Mutating a minibinder against ribosomal protein S7

A lone phenylalanine is the only aromatic residue in the binding site considered here, a mostly helical surface of ribosomal protein S7 from Prototheca zopfii. The binder is a 68-residue miniprotein with three helices. Every structure and binding effect described below is computed, and none has been measured.

Target sequence: MEHVNQNKINLLEIQQIKNKMNPAVLTLNKFINLIMIDGKKTKAIKLFNDALTLLQKRVQLEMQNEKNKNISKSKDVLHIVFQAISNVTPCLEVRKVRRAGTTYLVPAMVSDTRGRGQGIRWIIEAARERRKNKSLSFAQCLAEELYLAANKQGKAREKRKELHNVALANRAFARYRWW

Starting binder: SKLIEKAKEVLEQAEREGLSEAATIMIQMMADELIERKLKGDDLSDEERAEILSEFYDEVREKDAAAQ

Computed backbone of the complex, before any changes:
């Protein structure tokens, strides 16, 4: 039996549909879903909000030091997050393809959607790794890794470079791409 | 329902107070998640869900003001 809110489409539901189609909302929702553990999305939302607050404070400190020109001086932290994601989004992917008993690393162009997803995963993984080596909250680690990514630095940026190097080293096998 | 009325209230208040786009999106995402959990049959009351949303709204507002 369907569970429906009978008798109306209301302004909140219409607003939710419009917001879910917004590129910013879609990207942030993807980020939060990838942070989420055990389906606890409310906790992931709180963690991400904490990270945004810490990121904004970190950027405000850098605005007092005018040497960093890679980060917008906007008070809207969303621009910084999207800059971070863009800076770590790969252009290439590599997949294992087995042919005649041999496994090849086959490079290809990656779609924008898959590339952004990989970039987001690298930022989250970097934050989790940072937390294991320090007595810091996840929100603190995530904010720092977002800050570093926005400056074309950090572990996520290194992962992007490593993937591109592997793809370029195996360019001869591009002919085995099946997707 | 009481949850939907609370969600409308906090989103209207966010607009009136001029909260940042990031803050407003976070509040909307929390409201959406609480509504989805209700539809999936969680074991919370609407009063409990409204309290979670209200507490999150206050937290977001305070942090948004401090970042201004």
């Amino acid at each position: 039996m369907e569970h429906v809110n009978q008798n109306k489409i209301n302004l909140l539901e219409i607003q939710q549909i419009k917001n879910k189609m917004n590129p910013a909302v879609l990207t942030l929702n993807k980020f939060i879903n990838l942070i989420m553990i055990d389906g606890k999305k409310t906790k992931a939302i709180k963690l991400f909000n904490d990270a945004l607050t810490l990121l904004q404070k970190r950027v405000q400190l850098e605005m007092q030091n005018e040497k960093n020109k890679n980060i917008s001086k906007s008070k809207d932290v969303l621009h910084i997050v999207f800059q971070a994601i863009s800076n770590v989004t790969p252009c290439l992917e590599v997949r294992k393809v087995r042919r005649a008993g041999t496994t090849y690393l086959v490079p290809a162009m990656v779609s924008d959607t898959r590339g952004r997803g990989q970039g987001i995963r690298w930022i989250i993984e970097a934050a989790r790794e940072r937390r294991k080596n320090k007595s810091l909250s996840f929100a603190q680690c995530l904010a720092e890794e977002l800050y570093l990514a926005a400056n074309k630095q950090g572990k996520a940026r290194e992962k992007r470079k490593e993937l591109h190097n592997v793809a370029l080293a195996n360019r001869a096998f591009a002919r085995y791409r099946w997707w | 329902s009481k949850l939907i009325e609370k969600a409308k209230e906090v989103l209207e208040q966010a607009e009136r107070e001029g909260l940042s786009e990031a803050a407003t999106i976070m509040i909307q995402m929390m409201a959406d998640e609480l509504i989805e959990r209700k539809l999936k049959g969680d074991d919370l009351s609407d009063e409990e869900r409204a309290e979670i949303l209200s507490e999150f709204y206050d937290e977001v507002r305070e942090k948004d003001a401090a970042a201004q």

That phenylalanine is the target's F48. In the starting model, the binder's second helix lays M26 against it, with I25, M29 and M30 covering neighboring residues, while the third helix adds F56, K63 and A67. All mutations are in the binder. Each mutant is made from the best design so far, called the baseline, and compared with it.

1. Does K8T/L11M/V60L leave binding intact? No, it is predicted to impair binding severely. In the first helix, T8 gains a contact with the target's own K8, while position 11 stays unengaged. In the third helix, L60 rests against the target's N49, which valine only grazed. The binder's E59 also gains a salt bridge to target K46, as its M30 loses hold of that lysine. These contacts do not explain so large a drop, and no single mutation can be blamed.

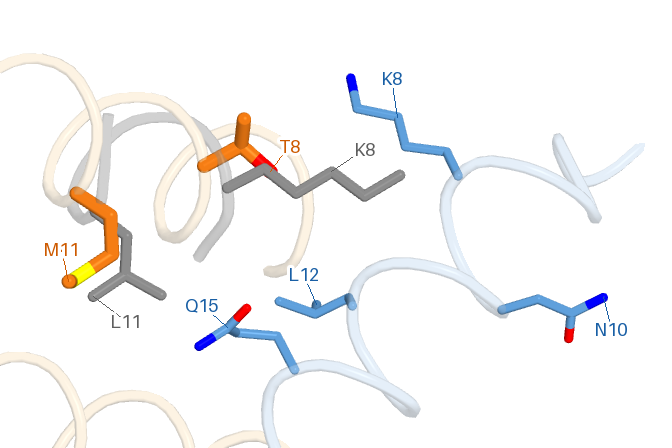
K8T and L11M near target K8, N10, L12 and Q15, with old side chains in gray, new ones in orange and target residues in blue. Each close-up shows one of several predicted models, with close polar atoms joined by dashes; the text goes by what most predictions agree on, which may be fewer bonds.

2. True or false: would K38Q outperform the baseline? True, it is predicted to bind better. Position 38, in the second helix, has no lasting contact with the target as either lysine or glutamine, so the contacts offer no explanation. Removing a positive charge may help against a lysine-rich surface, but that is only an inference. K38Q is carried forward into the baseline.

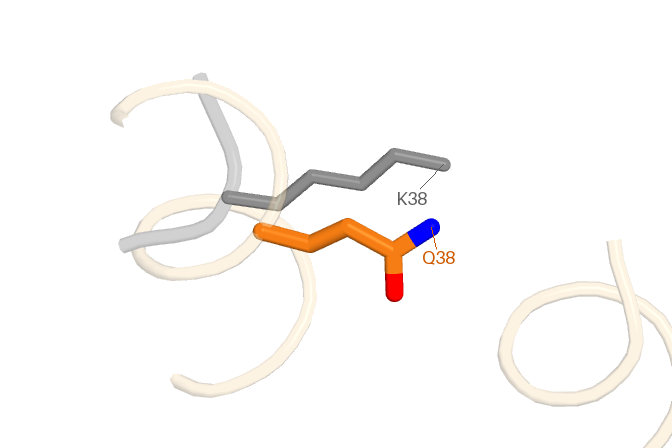
K38Q, with no target residue close enough to be drawn.

3. In short, what is the expected effect of E21M/M26F/L34G? It is expected to diminish binding greatly, and the model cannot place the mutant reliably. In the baseline, E21 lies on the target's L78, close to the like-charged D76. M26 fits among target I45, F48, N49 and L52, and L34 just brushes target T42. Removing the repulsion looks attractive, but a rigid phenyl ring may not fit where flexible methionine does, and glycine tends to destabilize a helix. Either could outweigh any benefit.

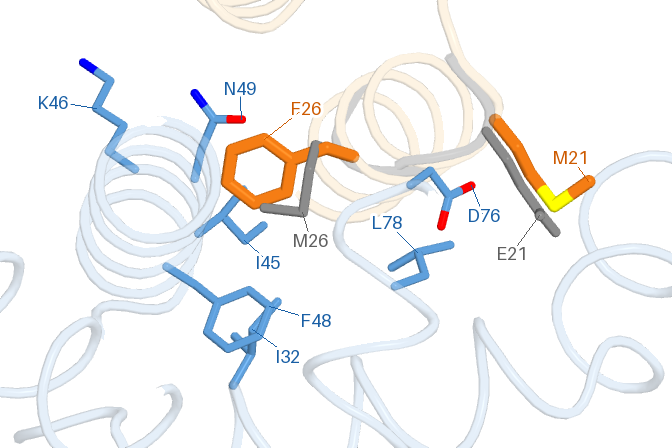
M26F and E21M laid onto the earlier design's pose, near target I45, F48, N49, D76 and L78.

4. Does A22G/I25L/E33D weaken binding? Yes, sharply, according to the prediction, and no dependable binding arrangement emerges. All three positions in the second helix touch the target in the baseline: A22 meets L78, I25 meets V25 and L28, and E33 meets K41. The mutations look mild, yet they remove a methyl group, move a branch point and shorten an acidic side chain. Together they may spoil a close fit, though their separate effects are unknown.

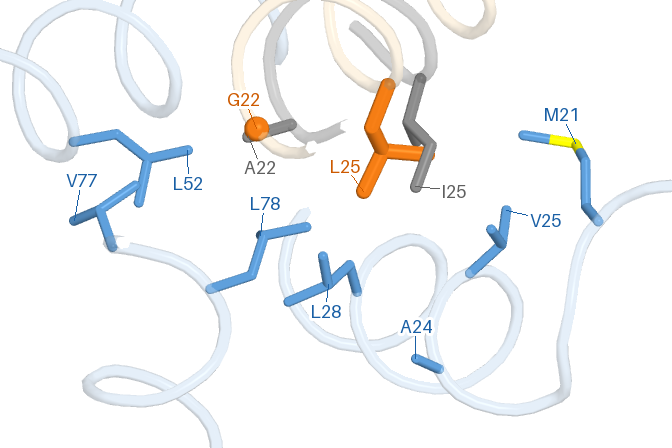
I25L and A22G near target A24, V25, L28, L52 and L78.

5. Does binding survive E33W/F56H/V60Q? No, it is predicted to suffer badly, leaving the binder's position uncertain. The baseline sets E33 against the target's K41 and F56 against its I45, K46 and N49, with V60 at the fringe of N49. Tryptophan replaces a negative charge with bulk beside a lysine, while histidine and glutamine make the third helix's face more polar. A loss of nonpolar cover around target I45 is one plausible cause among several.

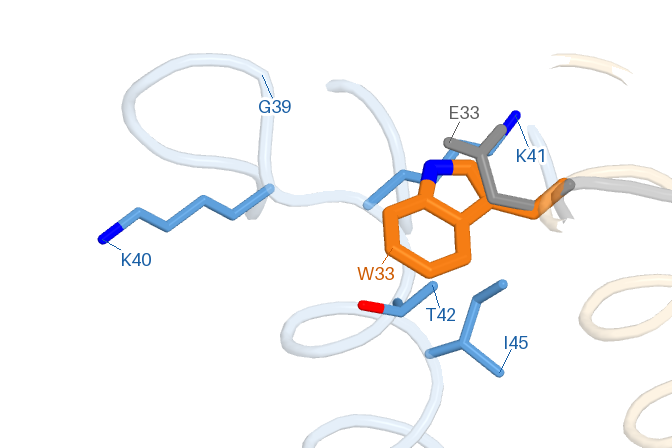
E33W laid onto the earlier design's pose, near target K40, K41, T42 and I45.

6. Would R37Y beat the baseline? No, it is predicted to fall far short. R37, in the second helix, leans on the target's T42. Tyrosine gives up that contact and forms a hydrogen bond to the backbone of target G39. Since this mutation comes alone, the loss belongs to it. Arginine's flexible chain may suit this edge of the site better than a stiff ring, and a new hydrogen bond is evidently no guarantee of improvement.

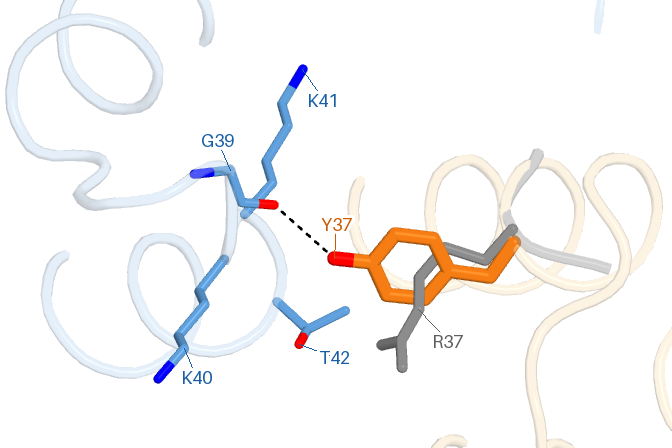
R37Y near target G39, K40, K41 and T42.

7. What should Q28E/E33Y/K63L do to binding? It is expected to reduce binding drastically, with no trustworthy model of the complex. In the baseline, Q28 only skims the target's Q15 and N19, and E33 lies against its K41. K63, in the third helix, forms a salt bridge with target D50 and rests on T53. Leucine cannot make that bridge, and tyrosine takes away the negative charge near K41. Poorer charge matching is a reasonable guess, but the mutations are not separated.

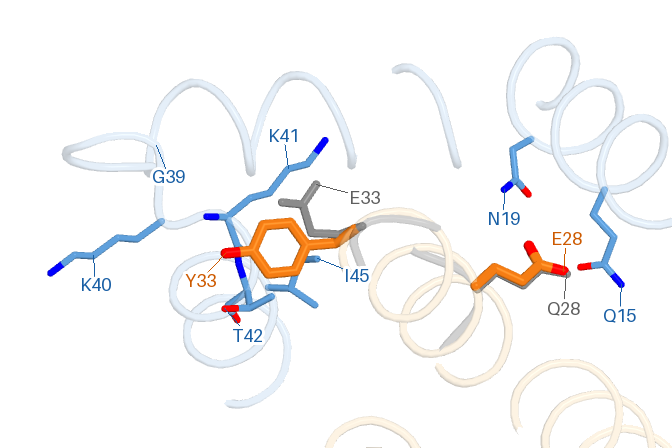
E33Y and Q28E laid onto the earlier design's pose, near target Q15, N19, K41 and T42.

8. Does F56Y weaken binding? Yes, the predicted loss is large. F56 sits snugly against the target's I45, K46 and N49, whereas tyrosine makes only glancing contact with the same residues. The sole difference is a hydroxyl group, which may lack room or a hydrogen-bonding partner and so push the ring away. A preference for a wholly nonpolar ring would also fit the earlier mutant containing F56H.

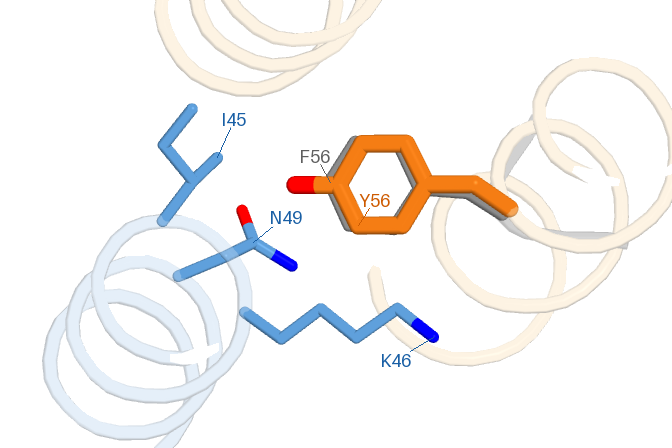
F56Y near target I45, K46 and N49.

9. Does E21I/M30T/E33Y leave binding intact? No, binding is predicted to be much worse, and the model settles on no convincing placement. The baseline's M30 stretches across the target's T42, I45 and K46, which short, polar threonine would struggle to cover. Isoleucine removes the repulsion between binder E21 and target D76, but like threonine it branches close to the backbone, which helices tolerate less well. E33Y again removes the acid beside target K41. Any of these could contribute.

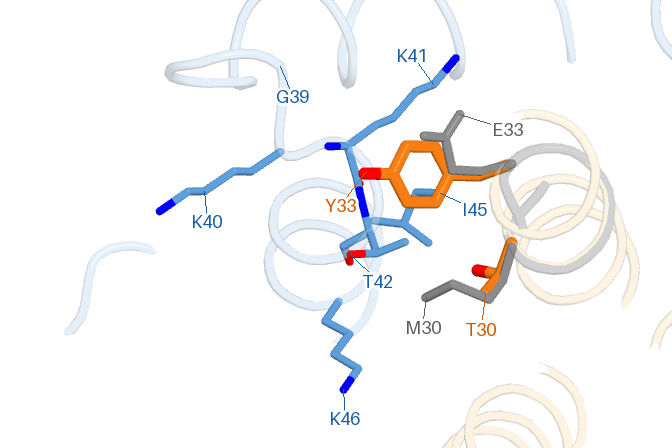
E33Y and M30T laid onto the earlier design's pose, near target K41, T42, I45 and K46.

10. True or false: would I35L/K63S/A67R outperform the baseline? False, it is predicted to underperform, and the binder shifts on the target. Position 35 loses its faint contact with target L12. S63 trades the salt bridge to target D50 and the contact with T53 for a hydrogen bond to N49. Where A67 touched target Q56 and made a backbone hydrogen bond to Q60, R67 hydrogen-bonds to N49 and T53 and lies along L52, T53 and Q56. These new contacts apparently fail to make up for the lost ones or for the shift.

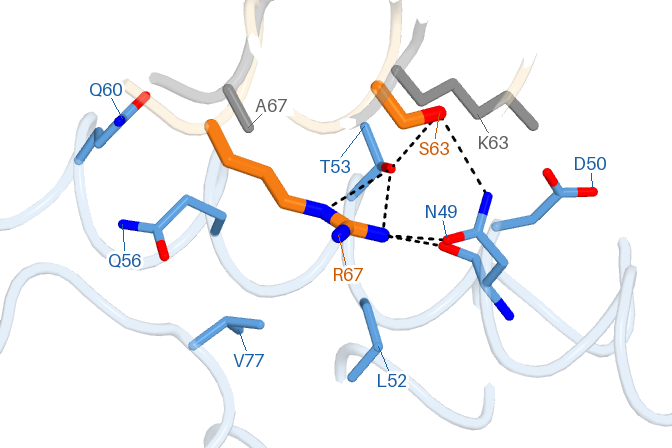
A67R and K63S near target N49, D50, L52, T53, Q56 and Q60.

11. Briefly, what is expected of M26Q? It is expected to diminish binding greatly, to the point that the binder cannot be placed with confidence. Glutamine is about as long as methionine, but it brings a polar amide into the largely nonpolar hollow formed by the target's I45, F48, N49 and L52. Burying that amide is probably costly. Taken with the mutant containing M26F, this suggests that the position needs both nonpolar character and a suitable shape.

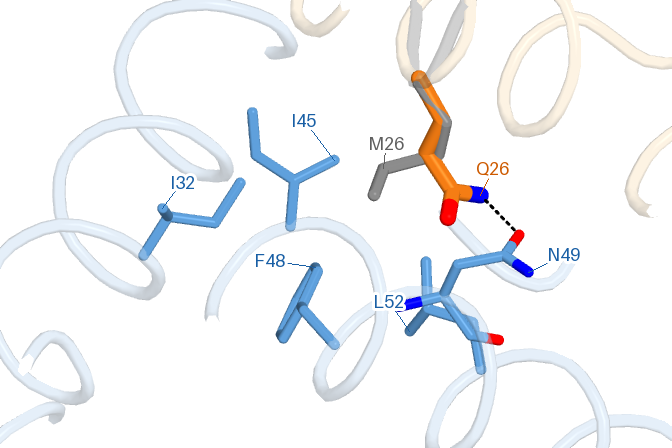
M26Q near target I32, I45, F48, N49 and L52.

12. Does A22Q weaken binding? Yes, heavily in the prediction, which yields no reliable geometry for the complex. A22, early in the second helix, presses its methyl group against the target's L78. Glutamine is longer and polar, and there is probably too little space for it. The earlier mutant containing A22G also fared badly, which is consistent with a need for a small nonpolar group, although that mutant carried other changes.

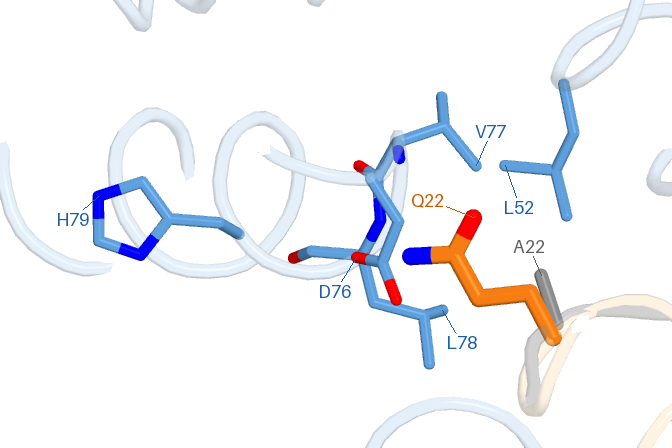
A22Q laid onto the earlier design's pose, near target L52, D76, V77 and L78.

13. Is binding preserved with E33R? No, it is predicted to be impaired, and the binder adopts a different pose. E33 lay against the target's K41. R33 instead touches target M109, hydrogen-bonds to the backbone of V110 and forms a salt bridge with D112, all outside the original site. Reversing the charge may make the spot beside K41 unfavorable. Charge may not be everything, since the mutant containing E33D also lost ground, though with other mutations present.

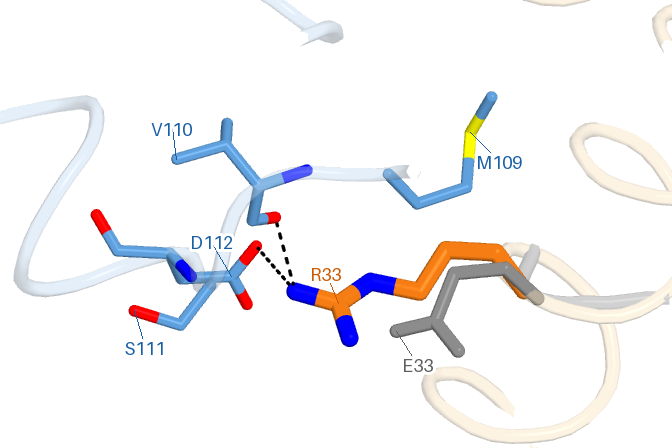
E33R with the old binder laid onto the new pose, near target M109, V110, S111 and D112.

14. Would D32S/E36D/A67L outdo the baseline? Yes, it is predicted to bind better. In the baseline, D32 scarcely reaches the target's N19, and E36 has no regular partner. Now S32 rests against target K18, and D36 forms a salt bridge with it. L67 keeps the contact with target Q56 and the backbone hydrogen bond to Q60, and extends to T53 and K57. The first helix also gains contacts: binder I4 meets target I14, A7 meets I17, and K8 forms a salt bridge with E13. The gain may come from securing both flanks of the site, but no one mutation can take the credit. All three join K38Q in the baseline.

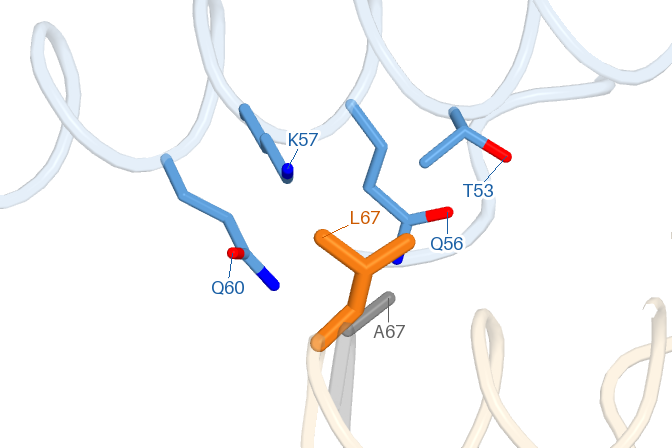
A67L near target T53, Q56, K57 and Q60.

15. What is the expected effect of D36P? It is expected to diminish binding severely. The salt bridge to the target's K18 disappears, and so do the first helix's contacts with target E13, I14 and I17. Proline has no charge and lacks the backbone hydrogen that a helix needs. Earlier baselines managed without this salt bridge, so distortion of the second helix probably adds to the damage.

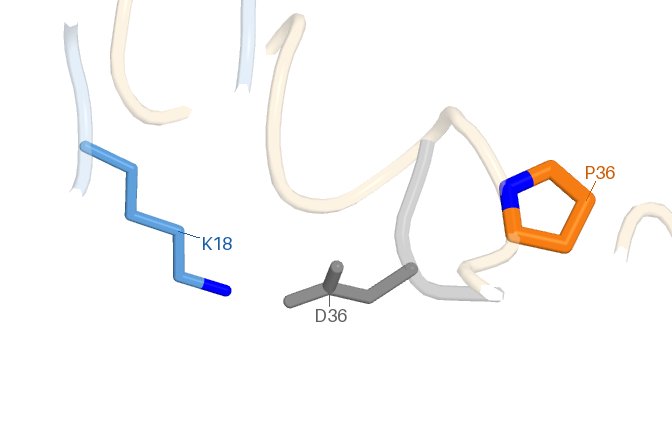
D36P near target K18.

16. Does K8Y/A22D/Q28L weaken binding? Yes, it is predicted to be far weaker, with the binder in another pose. Y8 loses the contact and salt bridge that lysine made with the target's E13. L28 loses glutamine's light contacts with target I17, N19 and V25. D22 lies against target R171 and A172, whereas alanine met L78. An acid would be poorly suited beside L78 and the nearby D76, in keeping with the other results at position 22, but the blame cannot be assigned.

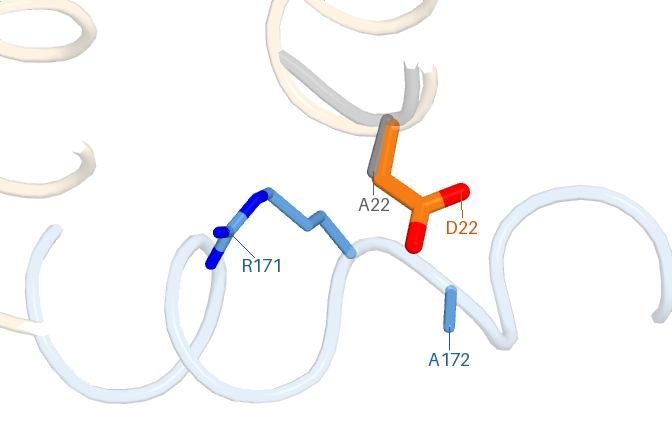
A22D with the old binder laid onto the new pose, near target R171 and A172.

The best design overall is mutant 14, which carries D32S/E36D/K38Q/A67L relative to the start. It is predicted to bind far better than the starting binder, and its interface is modelled with confidence.

Final binder: SKLIEKAKEVLEQAEREGLSEAATIMIQMMASELIDRQLKGDDLSDEERAEILSEFYDEVREKDAALQ

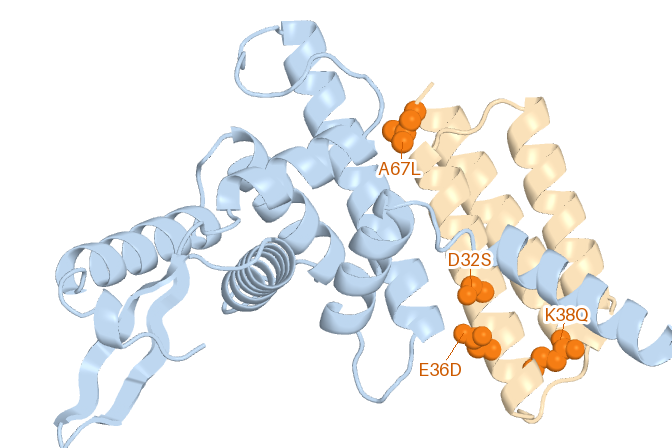
The whole final complex, with the target in pale blue, the binder in pale orange and side chains that differ from the start as orange spheres.

What, then, does this target want? The predictions favor a closely fitted nonpolar center. The clearest cases are the binder's flexible M26 against target F48 and L52, small A22 against L78, and hydroxyl-free F56 against I45. Binder I25, M29 and M30 complete this face, although none is tested alone.

Around the center, the predictions favor matched charges: binder D36 with target K18, K8 with E13, K63 with D50, and E33 beside K41. They also favor keeping arginine at binder position 37 and having neutral glutamine at 38. The best design adds small S32 beside target K18 and nonpolar L67 along T53, Q56 and K57, while its I4, A7, L11 and I35 cover the target's I14 and I17.

The changes to avoid, on these predictions, are polar groups at binder positions 22, 26 and 56, a positive charge at 33, tyrosine at 37 and proline at 36. Like charges remain close together at binder E21 and target D76, and at binder E59 and target D50, but no mutant tests relieving either pair on its own.